The starting design was a nanobody directed at an EAL domain-containing protein from Edwardsiella tarda. All structures and outcomes described here were computed, and none was measured in an assay.

Target sequence: MRPARTTAPLHPQAFTTACLRHQRQQEVEHWLLSQVLEQHAECLSQQPQALAVAISTASLGQPAFVRWLCDALERSPLPADRLWLRLEESALIEQQTQTAPALAALRRYGCRLIAEGFERHLENIARLEHCQIDYLIASSGLVAQAHANRMDEMMLSLLHTQAHSYGIQTIAGPVELPATLATLNMLGIDLLFGSCLHPTITLTQQLKRLAAPSGAAPVDQRATIADDVTMQ

Starting nanobody: QVQLQESGGGSVQAGGSLRLSCVASGSTSNIYSMDWYRQAPGKQRELVAGIRSSGYIRYGDFVKGRFTISRDNAKNTVYLQMDSLKPEDTAVYYCAALARRGNNVYERYWGHGTQVTVSS

Co-folded model of the target and the binder:
């Protein structure tokens, strides 16, 4: 991931969004993947973090793009399970026939697959049972509102429960507030990310417990955050 | 990777007590919090209690002072003392650990669960 743009590898969507106006989505995806799998693969392979990259439905339907990506995975020193691919609902549901061969190939190399956007159509989560999806990610808007809005909390709970009934783990973030963290912990979300786990904010917020007895020493969270090295 | 092993479940009459234990092994220095969840048949899994590495403690609303979470750092063990048990406390109790996987990424690991049965 570009050093100037990110605090965590799970946020390449912001870069992708910036390029949508030029309708060069596949060129951006190819460039980002070549940075990860080729240009910087040796450096990235020396770190434990996974990198989440969004891949459009259109690109998954392009045999030349998929062939290139599989070749890049085969050549790369980065283990394929360090590359997590974010897939929109259309790739998994609406255009499944067109994308299934590509997804099967990528999964055979070891890539992890993330389904996104399913809060809009919770009933479609059942259709993921046979898609061999590793994770389901909740939208950042839903996560941001869940601590303060009962309907959004219920939707997040349903998303999580439905995913788990099919053996799919859930991802939620970014966690920006202690209240959001409390909500995600209450639901038992499997993977969390966000700056609330970051040193400068976490210290202050640890001293201000909102619903429980005092006791937490901020030092433990500060030490954890102090080792927080981003891909730059 | 964190592995979790629960123990201490069993059957007890209403009003009785049980003490659950959860031992963590593996990459335990990366643990941010250890938590107890429970799931009764046909119900959603719900948080019972949690303790952060910082010592901060949280309980689910239904606990109402009946359960106490504690930690022994030397043994990488978290305990759940359950007093004044009611039949509605019957569930599988799961230990979970939220552990650092990367810079800003945390992953929840689950134990296998231990059955608690409270008869009237």
């Amino acid at each position: 991931m570009r050093p100037a743009r990110t605090t965590a590898p799970l946020h390449p969507q912001a870069f992708t969004t910036a390029c949508l106006r030029h309708q060069r989505q596949q060129e951006v995806e190819h460039w980002l993947l070549s940075q990860v799998l080729e240009q910087h693969a040796e450096c990235l392979s020396q770190q434990p973090q996974a990198l989440a990259v969004a891949i459009s439905t259109a690109s998954l339907g392009q045999p030349a793009f998929v062939r290139w990506l599989c070749d890049a995975l085969e050549r790369s020193p980065l283990p394929a399970d360090r590359l997590w691919l974010r897939l929109e609902e259309s790739a998994l549901i609406e255009q499944q026939t067109q994308t299934a061969p590509a997804l099967a190939a990528l999964r055979r190399y070891g890539c992890r697959l993330i389904a996104e956007g399913f809060e809009r159509h919770l009933e479609n989560i059942a259709r993921l049972e046979h898609c061999q999806i590793d994770y389901l990610i909740a939208s950042s808007g839903l996560v941001a509102q869940a601590h303060a809005n009962r309907m959004d909390e219920m939707m997040l709970s349903l998303l999580h429960t439905q995913a788990h009934s099919y053996g799919i783990q859930t991802i939620a973030g970014p966690v920006e507030l202690p209240a959001t963290l409390a909500t995600l912990n209450m639901l038992g979300i499997d993977l969390l990310f966000g700056s609330c786990l970051h040193p400068t904010i976490t210290l202050t917020q640890q001293l201000k417990r909102l619903a429980a007895p005092s006791g937490a020493a901020p030092v433990d969270q500060r030490a954890t955050i102090a080792d927080d090295v981003t891909m730059q | 990777q964190v592995q979790l092993q629960e123990s201490g479940g069993g059957s007890v009459q209403a009003g009785g007590s049980l003490r659950l234990s959860c031992v963590a092994s593996g990459s335990t220095s990366n643990i941010y919090s250890m938590d107890w969840y429970r799931q009764a048949p046909g119900k959603q899994r719900e948080l019972v209690a949690g303790i952060r590495s910082s010592g901060y403690i949280r309980y689910g609303d239904f606990v109402k002072g009946r359960f106490t979470i504690s930690r022994d750092n030397a043994k990488n063990t978290v305990y759940l003392q359950m007093d004044s048990l009611k039949p509605e406390d019957t569930a599988v109790y799961y230990c979970a650990a939220l552990a650092r996987r990367g810079n800003n990424v945390y992953e929840r690991y689950w134990g296998h669960g231990t059955q608690v049965t409270v008869s009237s």

Numbering runs sequentially along each chain, without an antibody scheme. The binder's CDR3 lay along the target strand carrying Leu191 and Leu192. Binder Tyr106 made a backbone hydrogen bond with target Leu192 and rested against Leu197. Binder Arg108 hydrogen-bonded to target Asn185 and the backbones of Ile189 and Asp190. Nearby, binder Leu98, Arg101 and Glu107 met target Leu192, Trp84 and Leu191, respectively, while Tyr32 in CDR1 and several framework residues reached the helix bearing target Leu181 and Asn185.

## Variant 1

With I57L and Y106N, predicted affinity decreased sharply from that of the starting design, the initial template, and no reliable pose emerged. Binder Ile57 in CDR2 had made no lasting target contact, so suspicion fell on Tyr106. Asparagine can form the same backbone bond but offers target Leu197 little nonpolar surface.

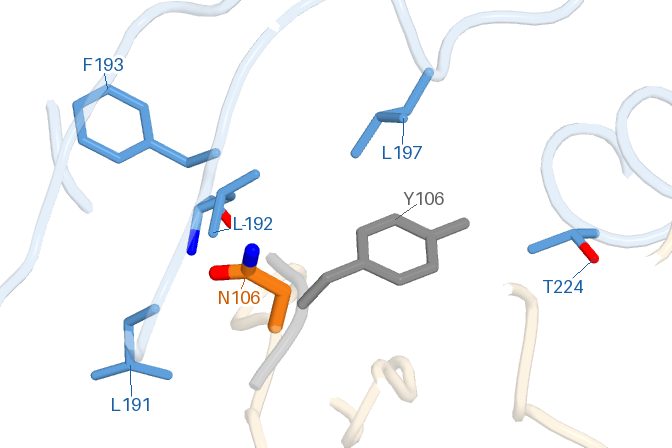
Y106N overlaid on the template pose near target Leu192 and Leu197, with the old side chain gray, the new one orange and target residues blue. Dashes in these pictures mark polar contacts in a single prediction; the discussion ignores those that don't recur across predictions.

## Variant 2

The pair E107R and R108A was far less likely to bind, by the model, which could not place it with confidence. Alanine removed the long polar side chain that had reached target Asn185 and Ile189, while E107R reversed a charge beside target Leu191. Either could have unsettled CDR3.

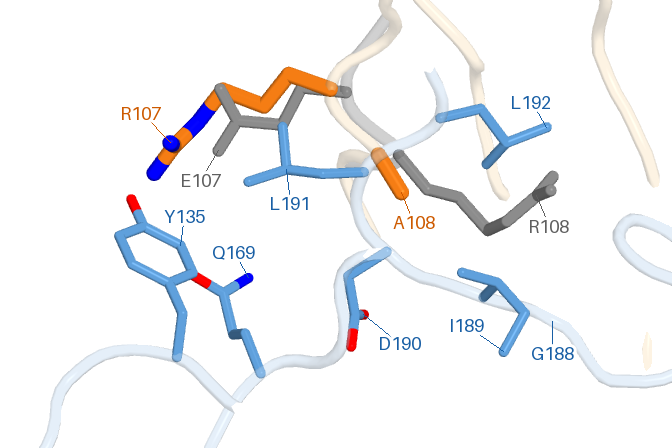
E107R and R108A overlaid on the template pose near target Ile189, Asp190 and Leu191.

## Variant 3

Y32F and Y106P made the modelled interface deteriorate severely, leaving the pose undefined. Phenylalanine preserved the ring that had met target Leu181. Proline seemed the greater disruption, since it lacks an amide hydrogen and constrains the backbone just where the binder had paired with target Leu192.

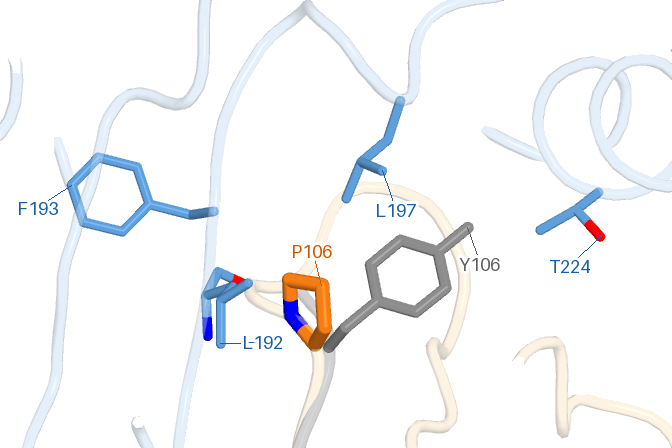
Y106P overlaid on the template pose near target Leu192 and Leu197.

## Variant 4

S53K with R108K brought a large decrease in predicted affinity and no dependable pose. Binder Ser53 in CDR2 had not consistently touched the target. Lysine kept the charge at position 108, suggesting that arginine's flat guanidinium group, which donates hydrogen bonds in several directions, mattered beyond charge alone.

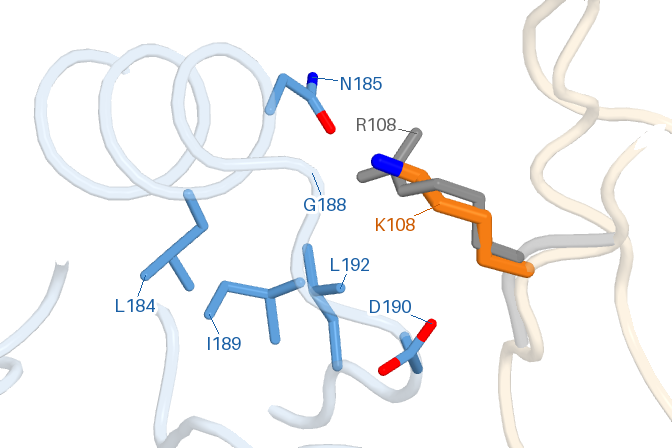
R108K overlaid on the template pose near target Asn185, Ile189 and Asp190.

## Variant 5

Carrying L98R and Y106S, the nanobody was much less likely to bind, by the model, and its placement was uncertain. Binder Leu98 and Tyr106 had covered target Leu192 and Leu197. A charged arginine and a small serine were probably poor partners for those leucines.

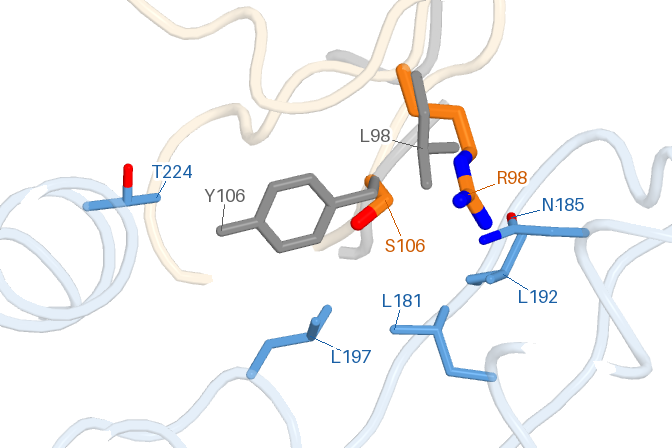
L98R and Y106S overlaid on the template pose near target Leu192 and Leu197.

## Variant 6

After R100L and V105L, both in CDR3, the modelled interface improved, and this variant became the template. Binder Val105 had only grazed target Leu191, Leu192 and Phe193, whereas the longer leucine settled against Trp84 and Leu191. Leu100 brushed target His198, where arginine had made no stable contact. The pose shifted, and binder Gln44 traded its hydrogen bond with target Ser157 for contact with Thr161. Better hydrophobic filling at position 105 was a plausible explanation, although neither substitution was tried alone.

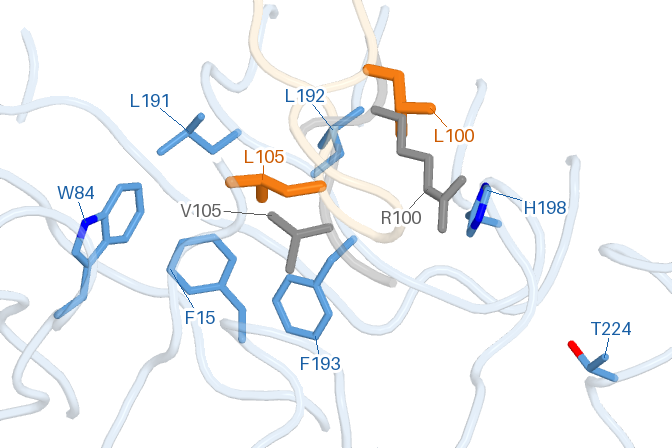
V105L and R100L with target Trp84, Leu191, Phe193 and His198.

## Variant 7

Predicted affinity decreased steeply with L100Y and L105F. In a shifted pose, binder Tyr100 lay against target Gln221, and Phe105 met Phe193 instead of Trp84 and Leu191. The rings may have been too bulky for the previous arrangement, even though each found a partner.

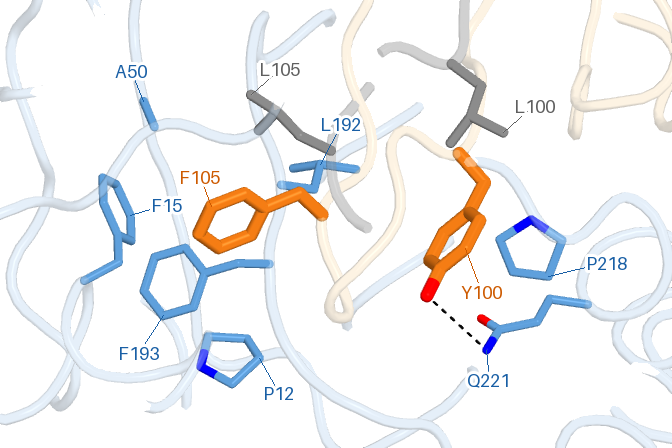
L105F and L100Y with target Phe193 and Gln221.

## Variant 8

N30G in CDR1 and R52D in CDR2 increased predicted affinity, and both were carried into the new template. Position 30 made no persistent target contact before or after, and Asp52 gave up arginine's faint touch on target Leu181. As the pose moved, binder Tyr32 gained contact with target Leu197 and binder Arg58 left Ala182. Contacts at the substituted positions did not explain the gain, which may have come indirectly through loop shape or charge.

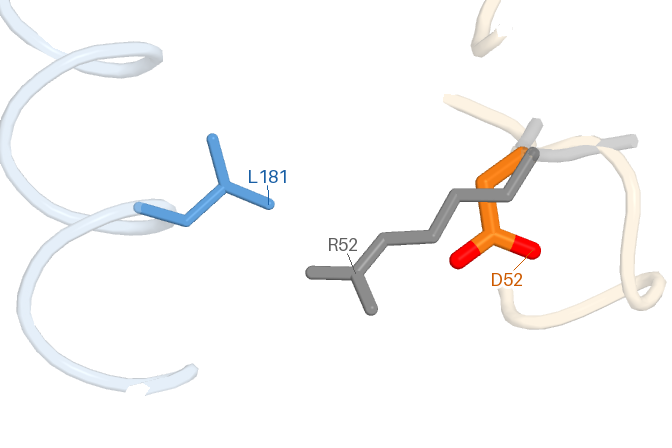
R52D with target Leu181.

## Variant 9

The modelled interface deteriorated greatly with E107R and R108N, and no convincing pose remained. Asparagine can hydrogen-bond, but was probably too short to span target Asn185 to Asp190 as arginine had. The charge reversal beside target Leu191, shared with variant 2, could also have contributed.

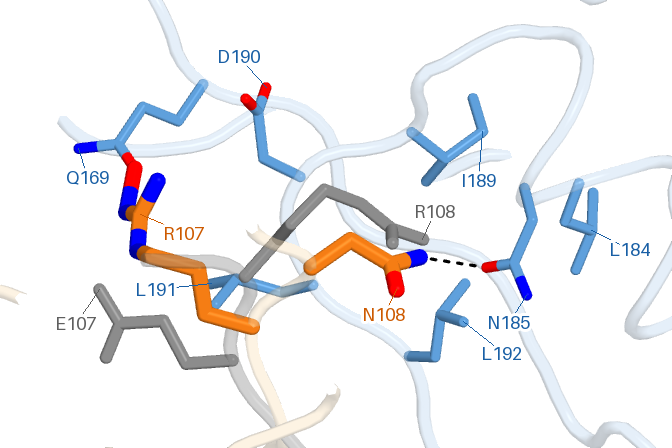
R108N and E107R with target Asn185, Asp190 and Leu191.

## Variant 10

R101V and N103E in CDR3 left the nanobody less likely to bind, by the model. Binder Arg101 had leaned on target Trp84, but valine only skimmed Pro48 and Gln49. Glu103 lost asparagine's hydrogen bond to target Gln49. The shifted pose let binder Asn104 form a backbone bond with target Gly194, which apparently did not compensate.

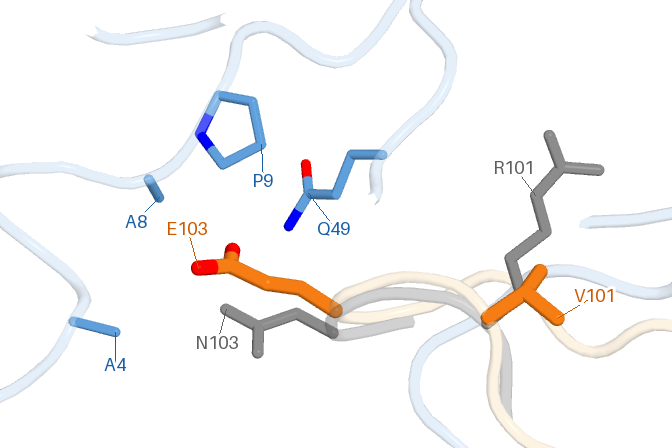
N103E and R101V near target Gln49, with the old binder laid onto the new pose.

## Variant 11

Combining L98F with Y106D decreased predicted affinity drastically and gave no trustworthy pose. In the template, binder Tyr106 lay against both target Leu197 and His198. Aspartate replaced that broad ring with a short, charged group, and Phe98 may have crowded target Leu192.

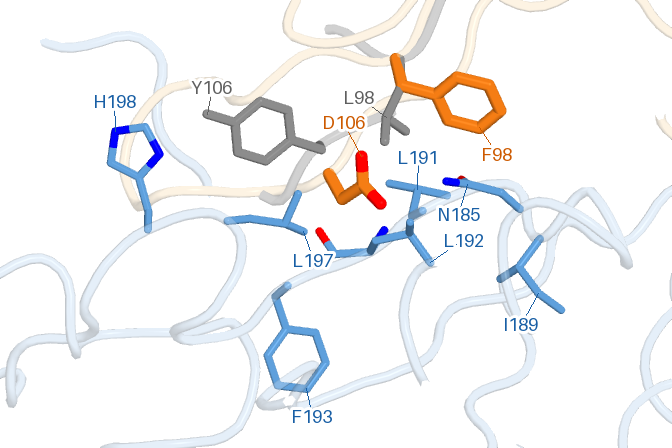
Y106D and L98F overlaid on the template pose near target Leu192, Leu197 and His198.

## Variant 12

L105I and R108K caused a major deterioration of the modelled interface, with the pose unresolved. Binder Leu105 had nestled among target Trp84, Leu191 and Ile225, where isoleucine's branching near the backbone might fit differently. Lysine had now fared badly at position 108 with different partners, strengthening the case for arginine.

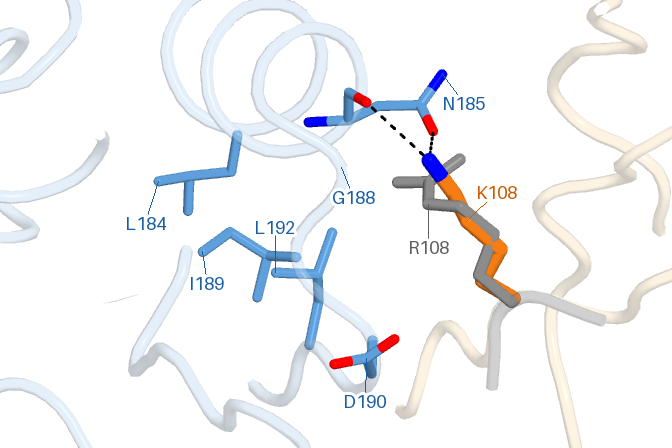
R108K with target Asn185, Ile189 and Asp190.

## Variant 13

By the model, L105F with Y106E was far less likely to bind. The pose moved, and binder Phe105 contacted target Trp84, Ile171, Leu191 and Phe193. Glu106 kept the backbone bond to target Leu192 and the contact with Leu197, and formed a salt bridge with Arg222. However, it no longer met His198, and binder Arg101 left target Trp84. Those losses may have outweighed the additions, though the contacts did not fully explain so large a decline.

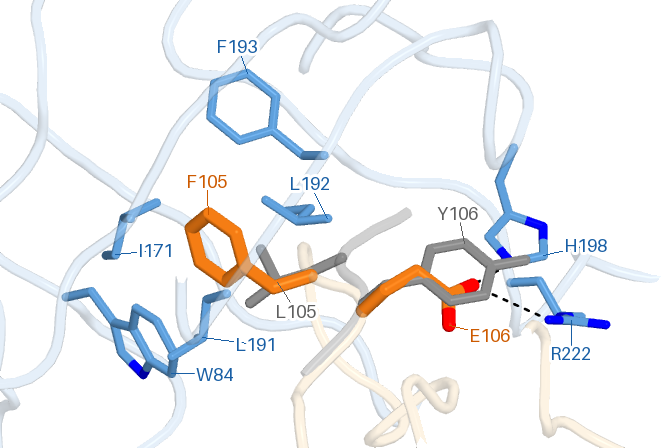
Y106E and L105F with target Trp84, Phe193, His198 and Arg222.

## Variant 14

For Y106F and R108H, predicted affinity decreased heavily, and the binder could not be placed reliably. Phenylalanine retained a ring for target Leu197 and His198, whereas histidine lacked arginine's reach and dependable charge near Asp190. R108H was the likelier cause, leaving the value of the tyrosine hydroxyl open.

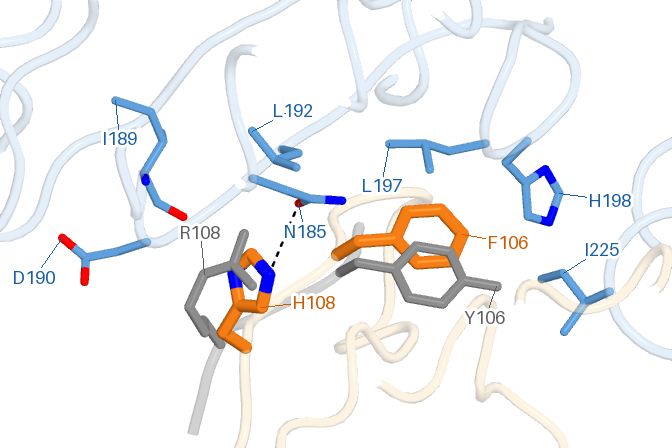
Y106F and R108H with target Asn185, Asp190, Leu197 and His198.

## Variant 15

Y32N together with R108N made the modelled interface deteriorate badly, without a credible pose. Binder Tyr32 had bridged target Leu181 and Leu197, and Arg108 had tied into Asn185, Ile189 and Asp190. Asparagine was probably too small for either role.

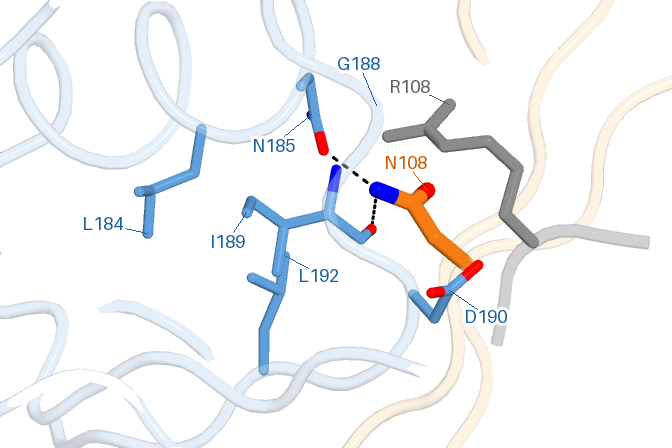
R108N with target Asn185, Ile189 and Asp190.

## The final design

Variant 8 was the best overall, carrying N30G, R52D, R100L and V105L. Its predicted affinity was far higher than that of the start, and its interface was modelled with moderate confidence.

Final sequence: QVQLQESGGGSVQAGGSLRLSCVASGSTSGIYSMDWYRQAPGKQRELVAGIDSSGYIRYGDFVKGRFTISRDNAKNTVYLQMDSLKPEDTAVYYCAALALRGNNLYERYWGHGTQVTVSS

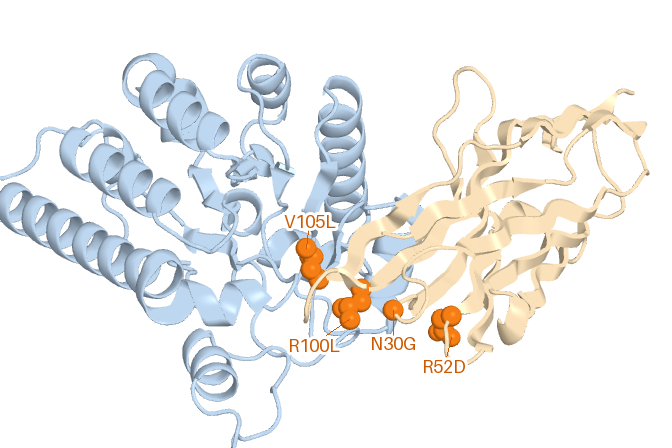
The whole final complex, with the target pale blue, the binder pale orange and side chains differing from the start as orange spheres.

The predictions favored a CDR3 paired through its backbone with target Asp190 and Leu192, with arginine at binder position 108 to bond with Asn185 and Ile189, and tyrosine at 106 to cover Leu197 and His198. Every variant replacing either residue fared far worse, though each also carried another substitution.

Around that core, the favored binder had Leu105 against target Trp84, Leu191 and Ile225, Leu98 against Leu192, and the ring of Tyr32 across Leu181 and Leu197. It kept the long Arg101 beside target Trp84, Glu107 beside Leu191 and the amide of Asn103 bonded to Gln49, with framework Tyr37 and Leu47 meeting Asn185 and Met186. The predictions argued against lysine or shorter side chains at 108, small, acidic or proline residues at 106, and, more tentatively, aromatic bulk at 105.